# A minibinder at the surface of a bis(5'-nucleosyl)-tetraphosphatase

Target, the asymmetrical bis(5'-nucleosyl)-tetraphosphatase of Macrostomum lignano: MSPAVAASGIVIYRTVSAGVQYLLLHATIEEGLWTPPKGHVDPGEDLRQCAIRETVEECGLKEGADYRLVPDWVHAVSYVAFGKQKSVTYYLGQMSNPDAPIRLSDEHKDFAWCSIERAKELVKFKESIEVLQSAHQYIADMTAKSR

Starting binder, 94 residues: QLRERVSFSERSQREIQRIAQMTARMYQRRKAQNPDSAAAIRQQALEEIVKILKGLGFSEAEIAYGKAYFLYQITNNGRQRRRLKRLLREYLQQ

The site combined exposed nonpolar side chains, Ile29 and Phe82, with an acidic region including Asp42, Glu57, Asp106 and Glu107. The binder's third helix rested on Ile29, its N-terminal loop met Phe82, and its fourth helix reached from the acids to Phe82. All structures and binding effects here are model predictions, and experiments might show otherwise.

Each step was compared with the reference, the best design so far, which changed only where stated.

## Step 1. Positions 42 and 80

For the R42Y/Q80D variant, the predicted strength of binding shrank sharply. Binder Arg42 had formed a salt bridge, and Gln80 a hydrogen bond, with target Asp106. The variant could not be placed reliably, perhaps because it removed a positive charge and added a negative one beside target acids.

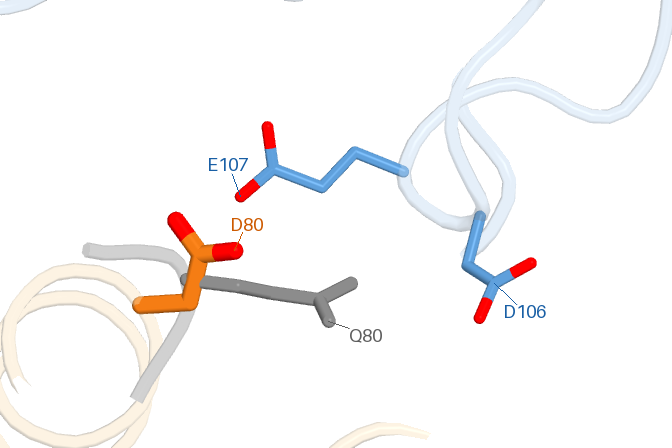
Q80D near target Asp106 and Glu107, with the old side chain gray, the new one orange and target residues blue. The close-ups each come from a single predicted structure, whose polar contacts are dashed; the text follows the consensus of the predictions, so the two can differ.

## Step 2. Positions 2 and 90

L2Y/E90Q was predicted to make the binder much looser than the reference. Tyr2 found no lasting partner, while Gln90 gave up the glutamate's salt bridge to target Lys86 and its packing on Phe82. Binder Leu87 also left Phe82.

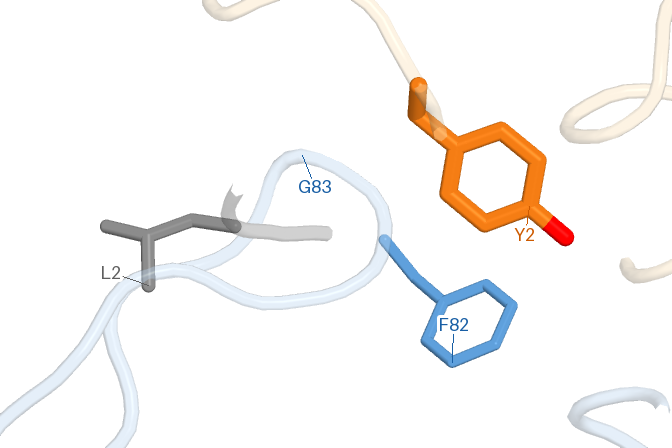
L2Y with target Phe82 and Gly83, the old binder overlaid on the new pose.

## Step 3. Positions 2 and 67

Modelled affinity after L2H/K67D stood far below that of the reference, and no dependable pose emerged. Binder Lys67 had hydrogen-bonded to the backbone of target Thr28 and Ile29 and paired with Glu31. A short, negative aspartate probably could do neither, although His2 may also have contributed.

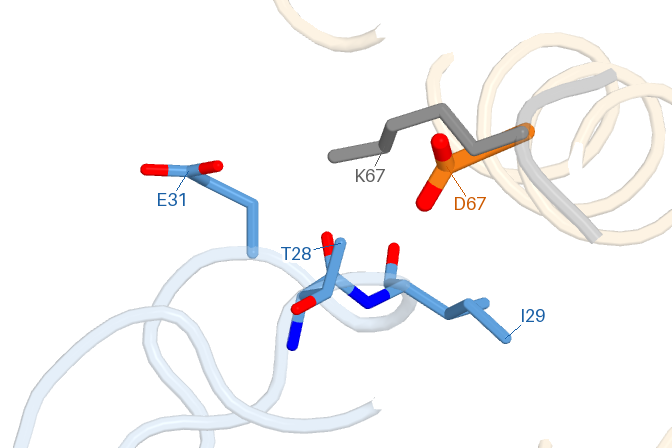
K67D overlaid on the earlier pose, with target Thr28, Ile29 and Glu31.

## Step 4. Positions 60 and 68

The effect of E60N/A68W was a steep fall in predicted affinity. Position 60 had scarcely engaged the target. Trp68 retained the alanine's contact with target Ile29 and reached Glu30, but the binder shifted and its Leu46 left target Thr28, suggesting too little room for the indole.

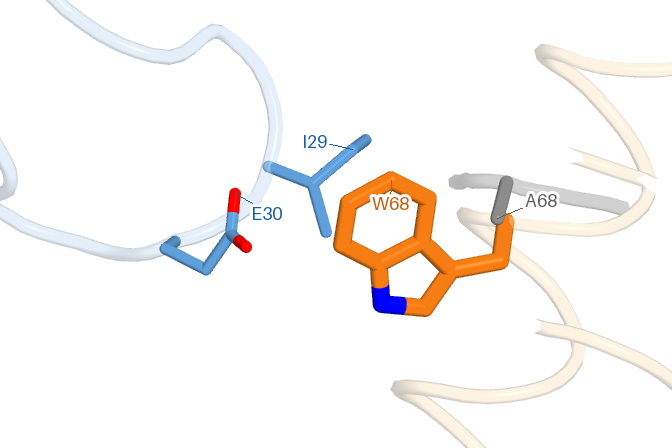
A68W beside target Ile29 and Glu30.

## Step 5. Positions 79 and 86

With R79K/R86I, computed binding held roughly steady. Binder Lys79 preserved the salt bridges to target Asp42 and Glu57. Ile86 lost the arginine's hydrogen bond to target His40, but the pose shifted and binder Leu2 gained a backbone hydrogen bond to Phe82, possibly in compensation.

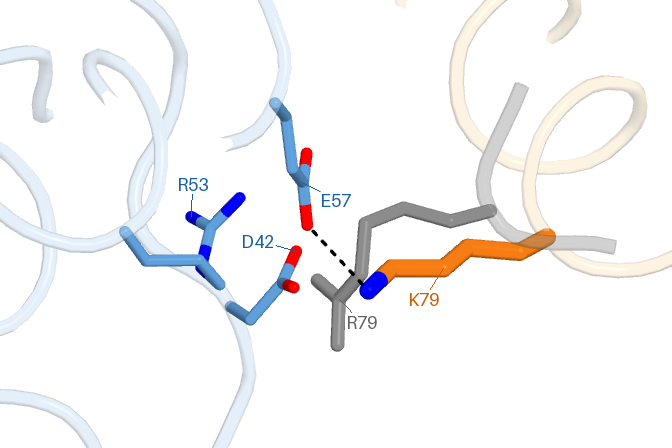
R79K with target Asp42, Arg53 and Glu57.

## Step 6. Positions 46 and 86

For L46S/R86K, predicted binding deteriorated greatly, leaving no credible pose. Binder Leu46 had packed against target Thr28, and Arg86 against His40. Since isoleucine had been tolerated at 86, the small, polar Ser46 was a plausible cause, though it was not tested alone.

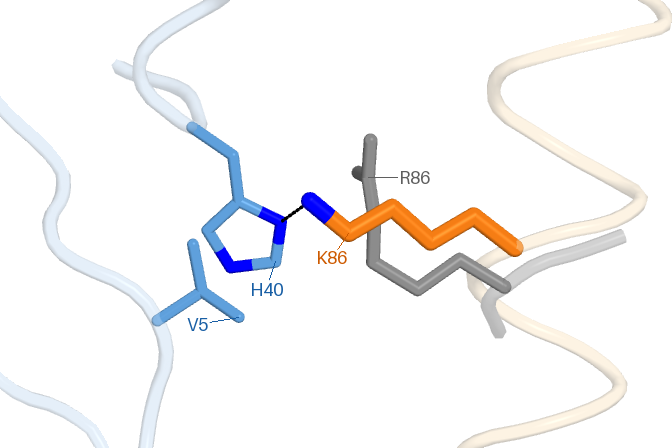
R86K near target Val5 and His40.

## Step 7. Positions 52 and 83

For the I52Q/R83K variant, the predicted strength of binding grew, and it became the reference. Position 52 made no persistent target contact before or after. Binder Lys83 kept the arginine's salt bridges to Glu57 and Glu107 and added Glu54, which binder Arg79 now also reached. The compact ammonium group may have fitted better among these carboxylates, though an indirect effect of Gln52 remained possible.

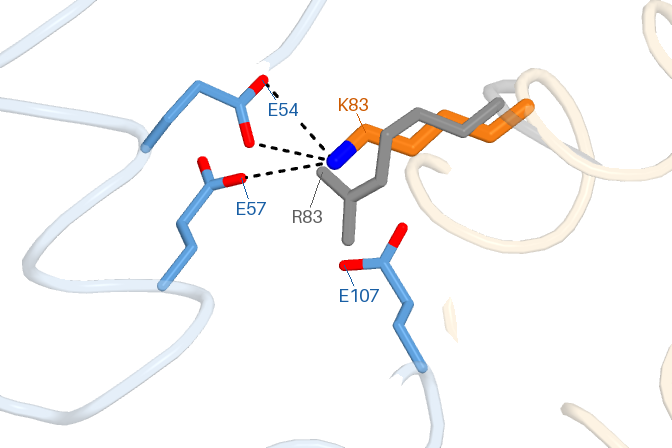
R83K among target Glu54, Glu57 and Glu107.

## Step 8. Positions 2 and 4

L2R/E4A was predicted to leave the binder neither clearly tighter nor looser. Leu2 had rested on target Tyr79 and Val80, whereas Arg2 packed on Tyr79, Ala81 and Phe125, bonded to the Val80 backbone and paired with Glu127. Position 4 still only grazed Phe82. Why the added contacts brought no gain was unclear.

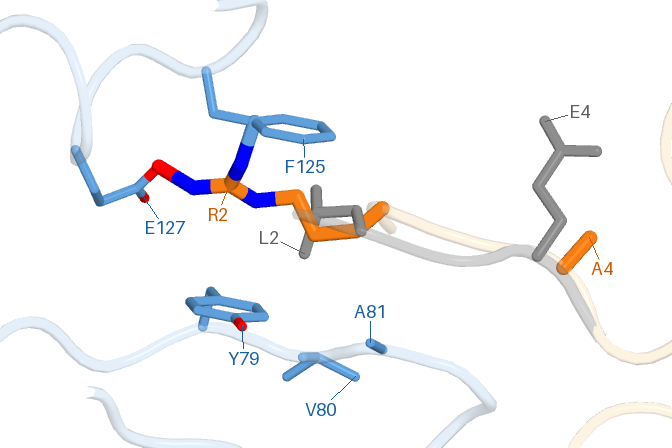
L2R and E4A with target Tyr79, Val80, Ala81, Phe125 and Glu127.

## Step 9. Positions 2 and 84

Modelled affinity after L2F/L84K stood above that of the reference, and both substitutions were carried forward. Binder Phe2 lay against target Glu30, Gly32, Leu33 and Phe125, a partly nonpolar surface suited to a ring. Binder Leu84 had only brushed Ile29, but the lysine paired with Asp106, replacing the salt bridge from Arg42. Binder Lys83 also reached Glu58, and Gln80 bonded to Glu57. Either substitution could have driven the gain.

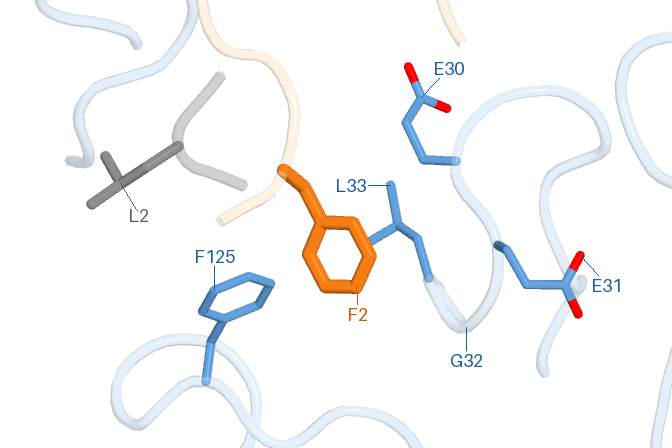
L2F with target Glu30, Glu31, Gly32, Leu33 and Phe125, the old binder overlaid on the new pose.

## Step 10. Positions 90 and 91

The effect of E90D/Y91M was to lower predicted affinity. Binder Asp90 paired with target Lys84 and Lys86 but no longer packed on Phe82. Met91 stayed on Phe82 but lacked the tyrosine's hydrogen bond to Glu30. The extra ion pair apparently did not repay these losses.

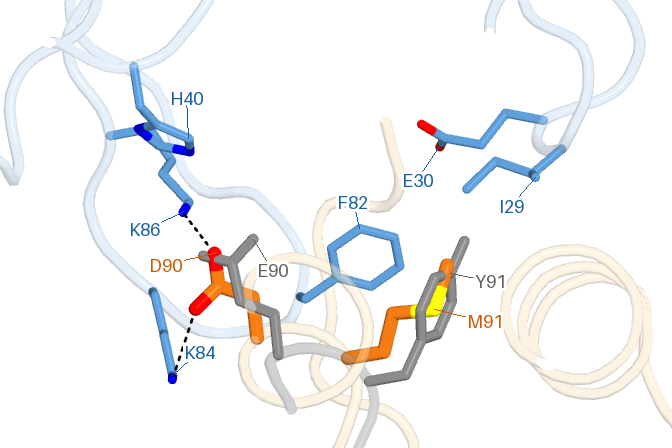
E90D and Y91M with target Ile29, Glu30, His40, Phe82, Lys84 and Lys86.

## Step 11. Positions 68 and 86

With A68M/R86H, computed binding weakened markedly. Binder Met68 touched target Ile29, as alanine had, while His86 lost hold of His40. Given step 4 and the earlier tolerance of Ile86, crowding at 68 was a reasonable but unproven explanation.

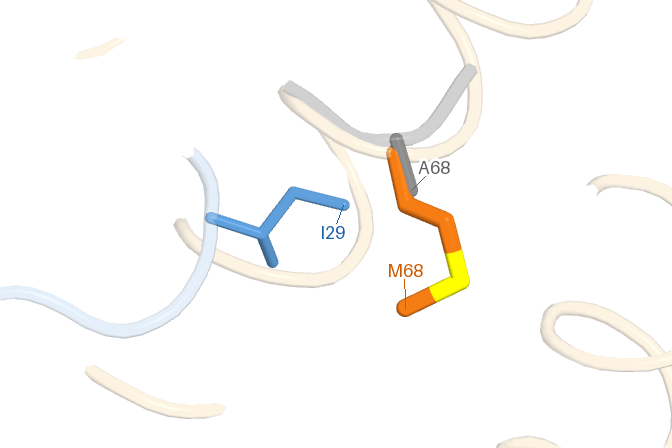
A68M beside target Ile29.

## Step 12. Positions 64 and 79

For A64L/R79Y, predicted binding deteriorated. Binder Tyr79 offered hydrogen bonds to target Asp42, Arg53 and Glu57 in place of the arginine's salt bridges, probably a poor exchange in so acidic a region. Leu64 gained packing on Ile29 and Glu30, but binder Leu46 and Lys67 lost their contacts with Thr28.

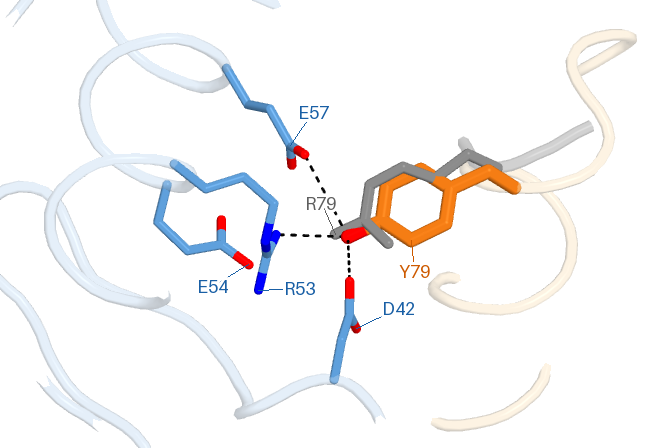
R79Y with target Asp42, Arg53, Glu54 and Glu57.

## Step 13. Positions 2 and 90

For the F2L/E90W variant, the predicted strength of binding was about unchanged. In a shifted pose, binder Leu2 left the Phe125 surface for Phe82. Trp90 surrendered the salt bridge but spread over target Val5, His40, Lys84 and Lys86, and this broad packing may have offset the losses.

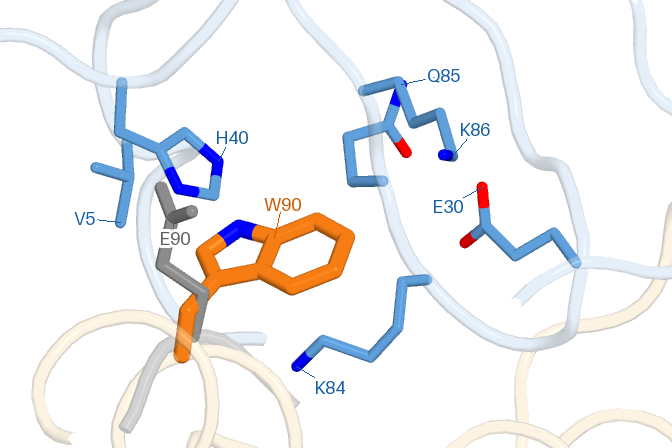
E90W with target Val5, Glu30, His40, Lys84, Gln85 and Lys86, the old binder overlaid on the new pose.

## Step 14. Positions 2 and 79

F2W/R79E was predicted to make the binder far looser than the reference. Binder Trp2 still packed extensively, including on target Phe82 and Phe125, though the pose moved. Glu79 placed a negative charge beside Asp42 and Glu57, presumably turning attraction into repulsion.

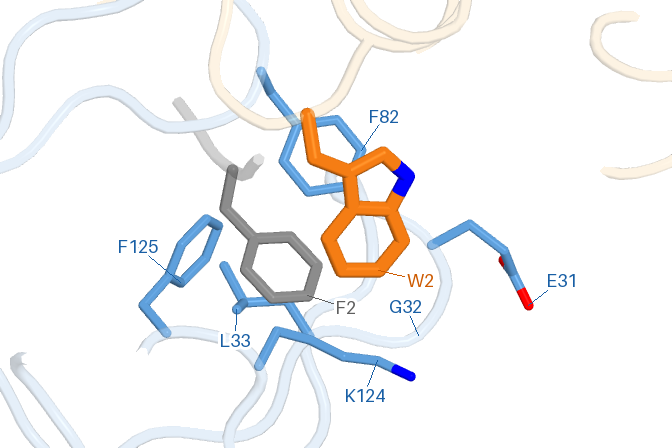
F2W with target Glu31, Gly32, Leu33, Phe82, Lys124 and Phe125, the old binder overlaid on the new pose.

## Step 15. Positions 80 and 83

Modelled affinity after Q80H/K83A stood far below that of the reference, with no reliable placement. Binder Gln80 had bonded to target Glu57, and Lys83 had bridged Glu54, Glu57, Glu58 and Glu107. Alanine had neither the reach nor the charge to serve this cluster.

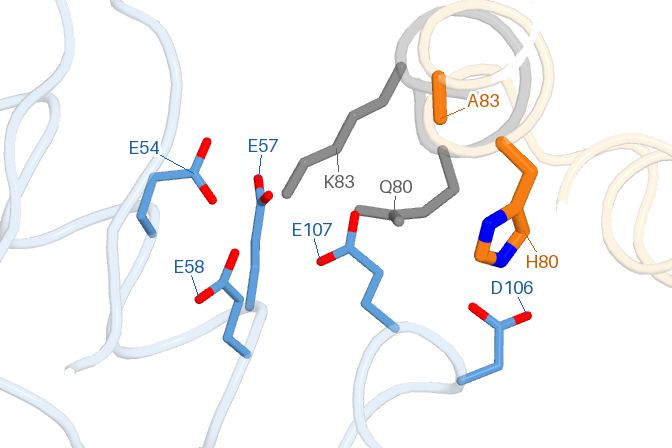
K83A and Q80H overlaid on the earlier pose, with target Glu54, Glu57, Glu58, Asp106 and Glu107.

## Step 16. Positions 84 and 90

The effect of K84N/E90Q was a large drop in predicted affinity. Binder Asn84 lost the salt bridge to target Asp106, and Gln90, though still on Phe82, lost that to Lys86. Neutral amides seemed poor replacements for these charges.

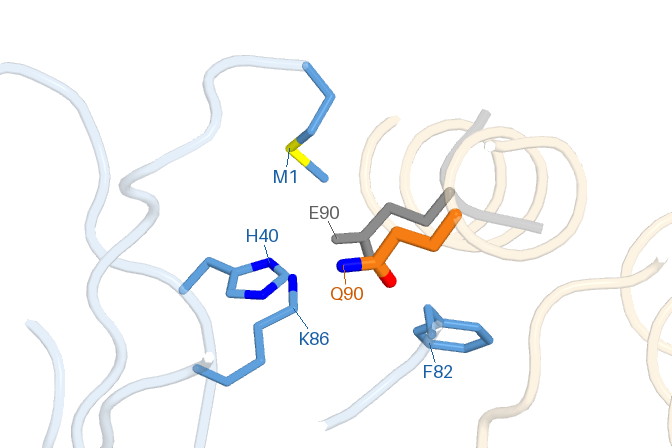
E90Q with target Met1, His40, Phe82 and Lys86.

## Step 17. Positions 64 and 83

With A64F/K83Y, computed binding weakened severely, and the pose became uncertain. Binder Tyr83 removed the positive charge from the target's glutamate cluster, while Phe64 added bulk where alanine had just skimmed Ile29. Either could have been responsible.

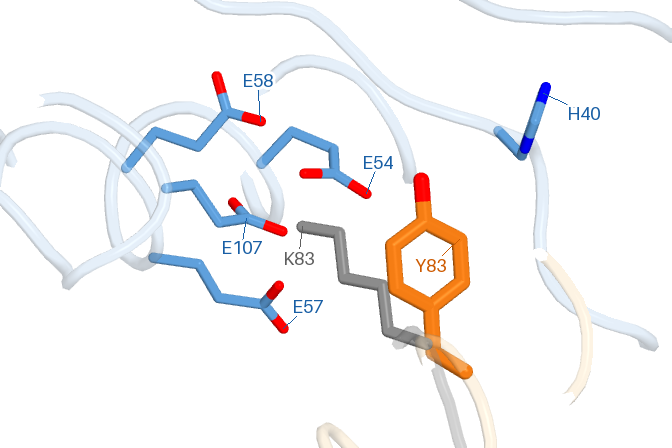
K83Y overlaid on the earlier pose, with target His40, Glu54, Glu57, Glu58 and Glu107.

## The resulting design

The best design came from step 9 and carried L2F/I52Q/R83K/L84K. It had a confidently modelled interface and was predicted to bind far better than the starting binder.

Final sequence: QFRERVSFSERSQREIQRIAQMTARMYQRRKAQNPDSAAAIRQQALEEIVKQLKGLGFSEAEIAYGKAYFLYQITNNGRQRRKKKRLLREYLQQ

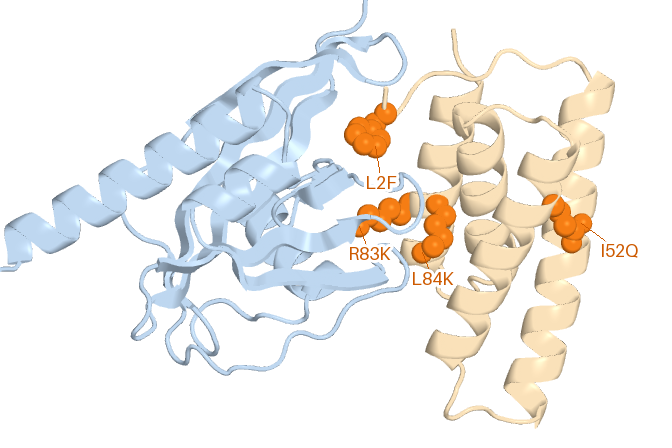
The final complex, with the target pale blue, the binder pale orange and side chains differing from the start as orange spheres.

## What the predictions favored

Because substitutions came in pairs, preferences at single positions remained inferences. The clearest was for positive charge on the fourth helix, facing the target's acids: arginine or lysine at binder position 79, and lysine at 83 and 84. Gln80 supplied a neutral hydrogen bond alongside them.

Around target Ile29, the predictions favored small alanines at binder positions 64 and 68, with Lys67 bonding to the target backbone and Leu46 and Leu71 providing packing. Target Phe82 was covered by binder Arg3, Arg5, Leu87, Glu90 and Tyr91. Glutamate at 90 combined packing with charge pairing, although tryptophan was tolerated in a shifted pose. Phenylalanine suited position 2, but leucine and arginine were also accommodated. Arg86 bonded to target His40, and only isoleucine replaced it without a predicted loss.

The changes to avoid were acids at binder positions 67, 79 and 80, loss of charge at 79, 83 or 84, glutamine at 90, and added bulk against target Ile29.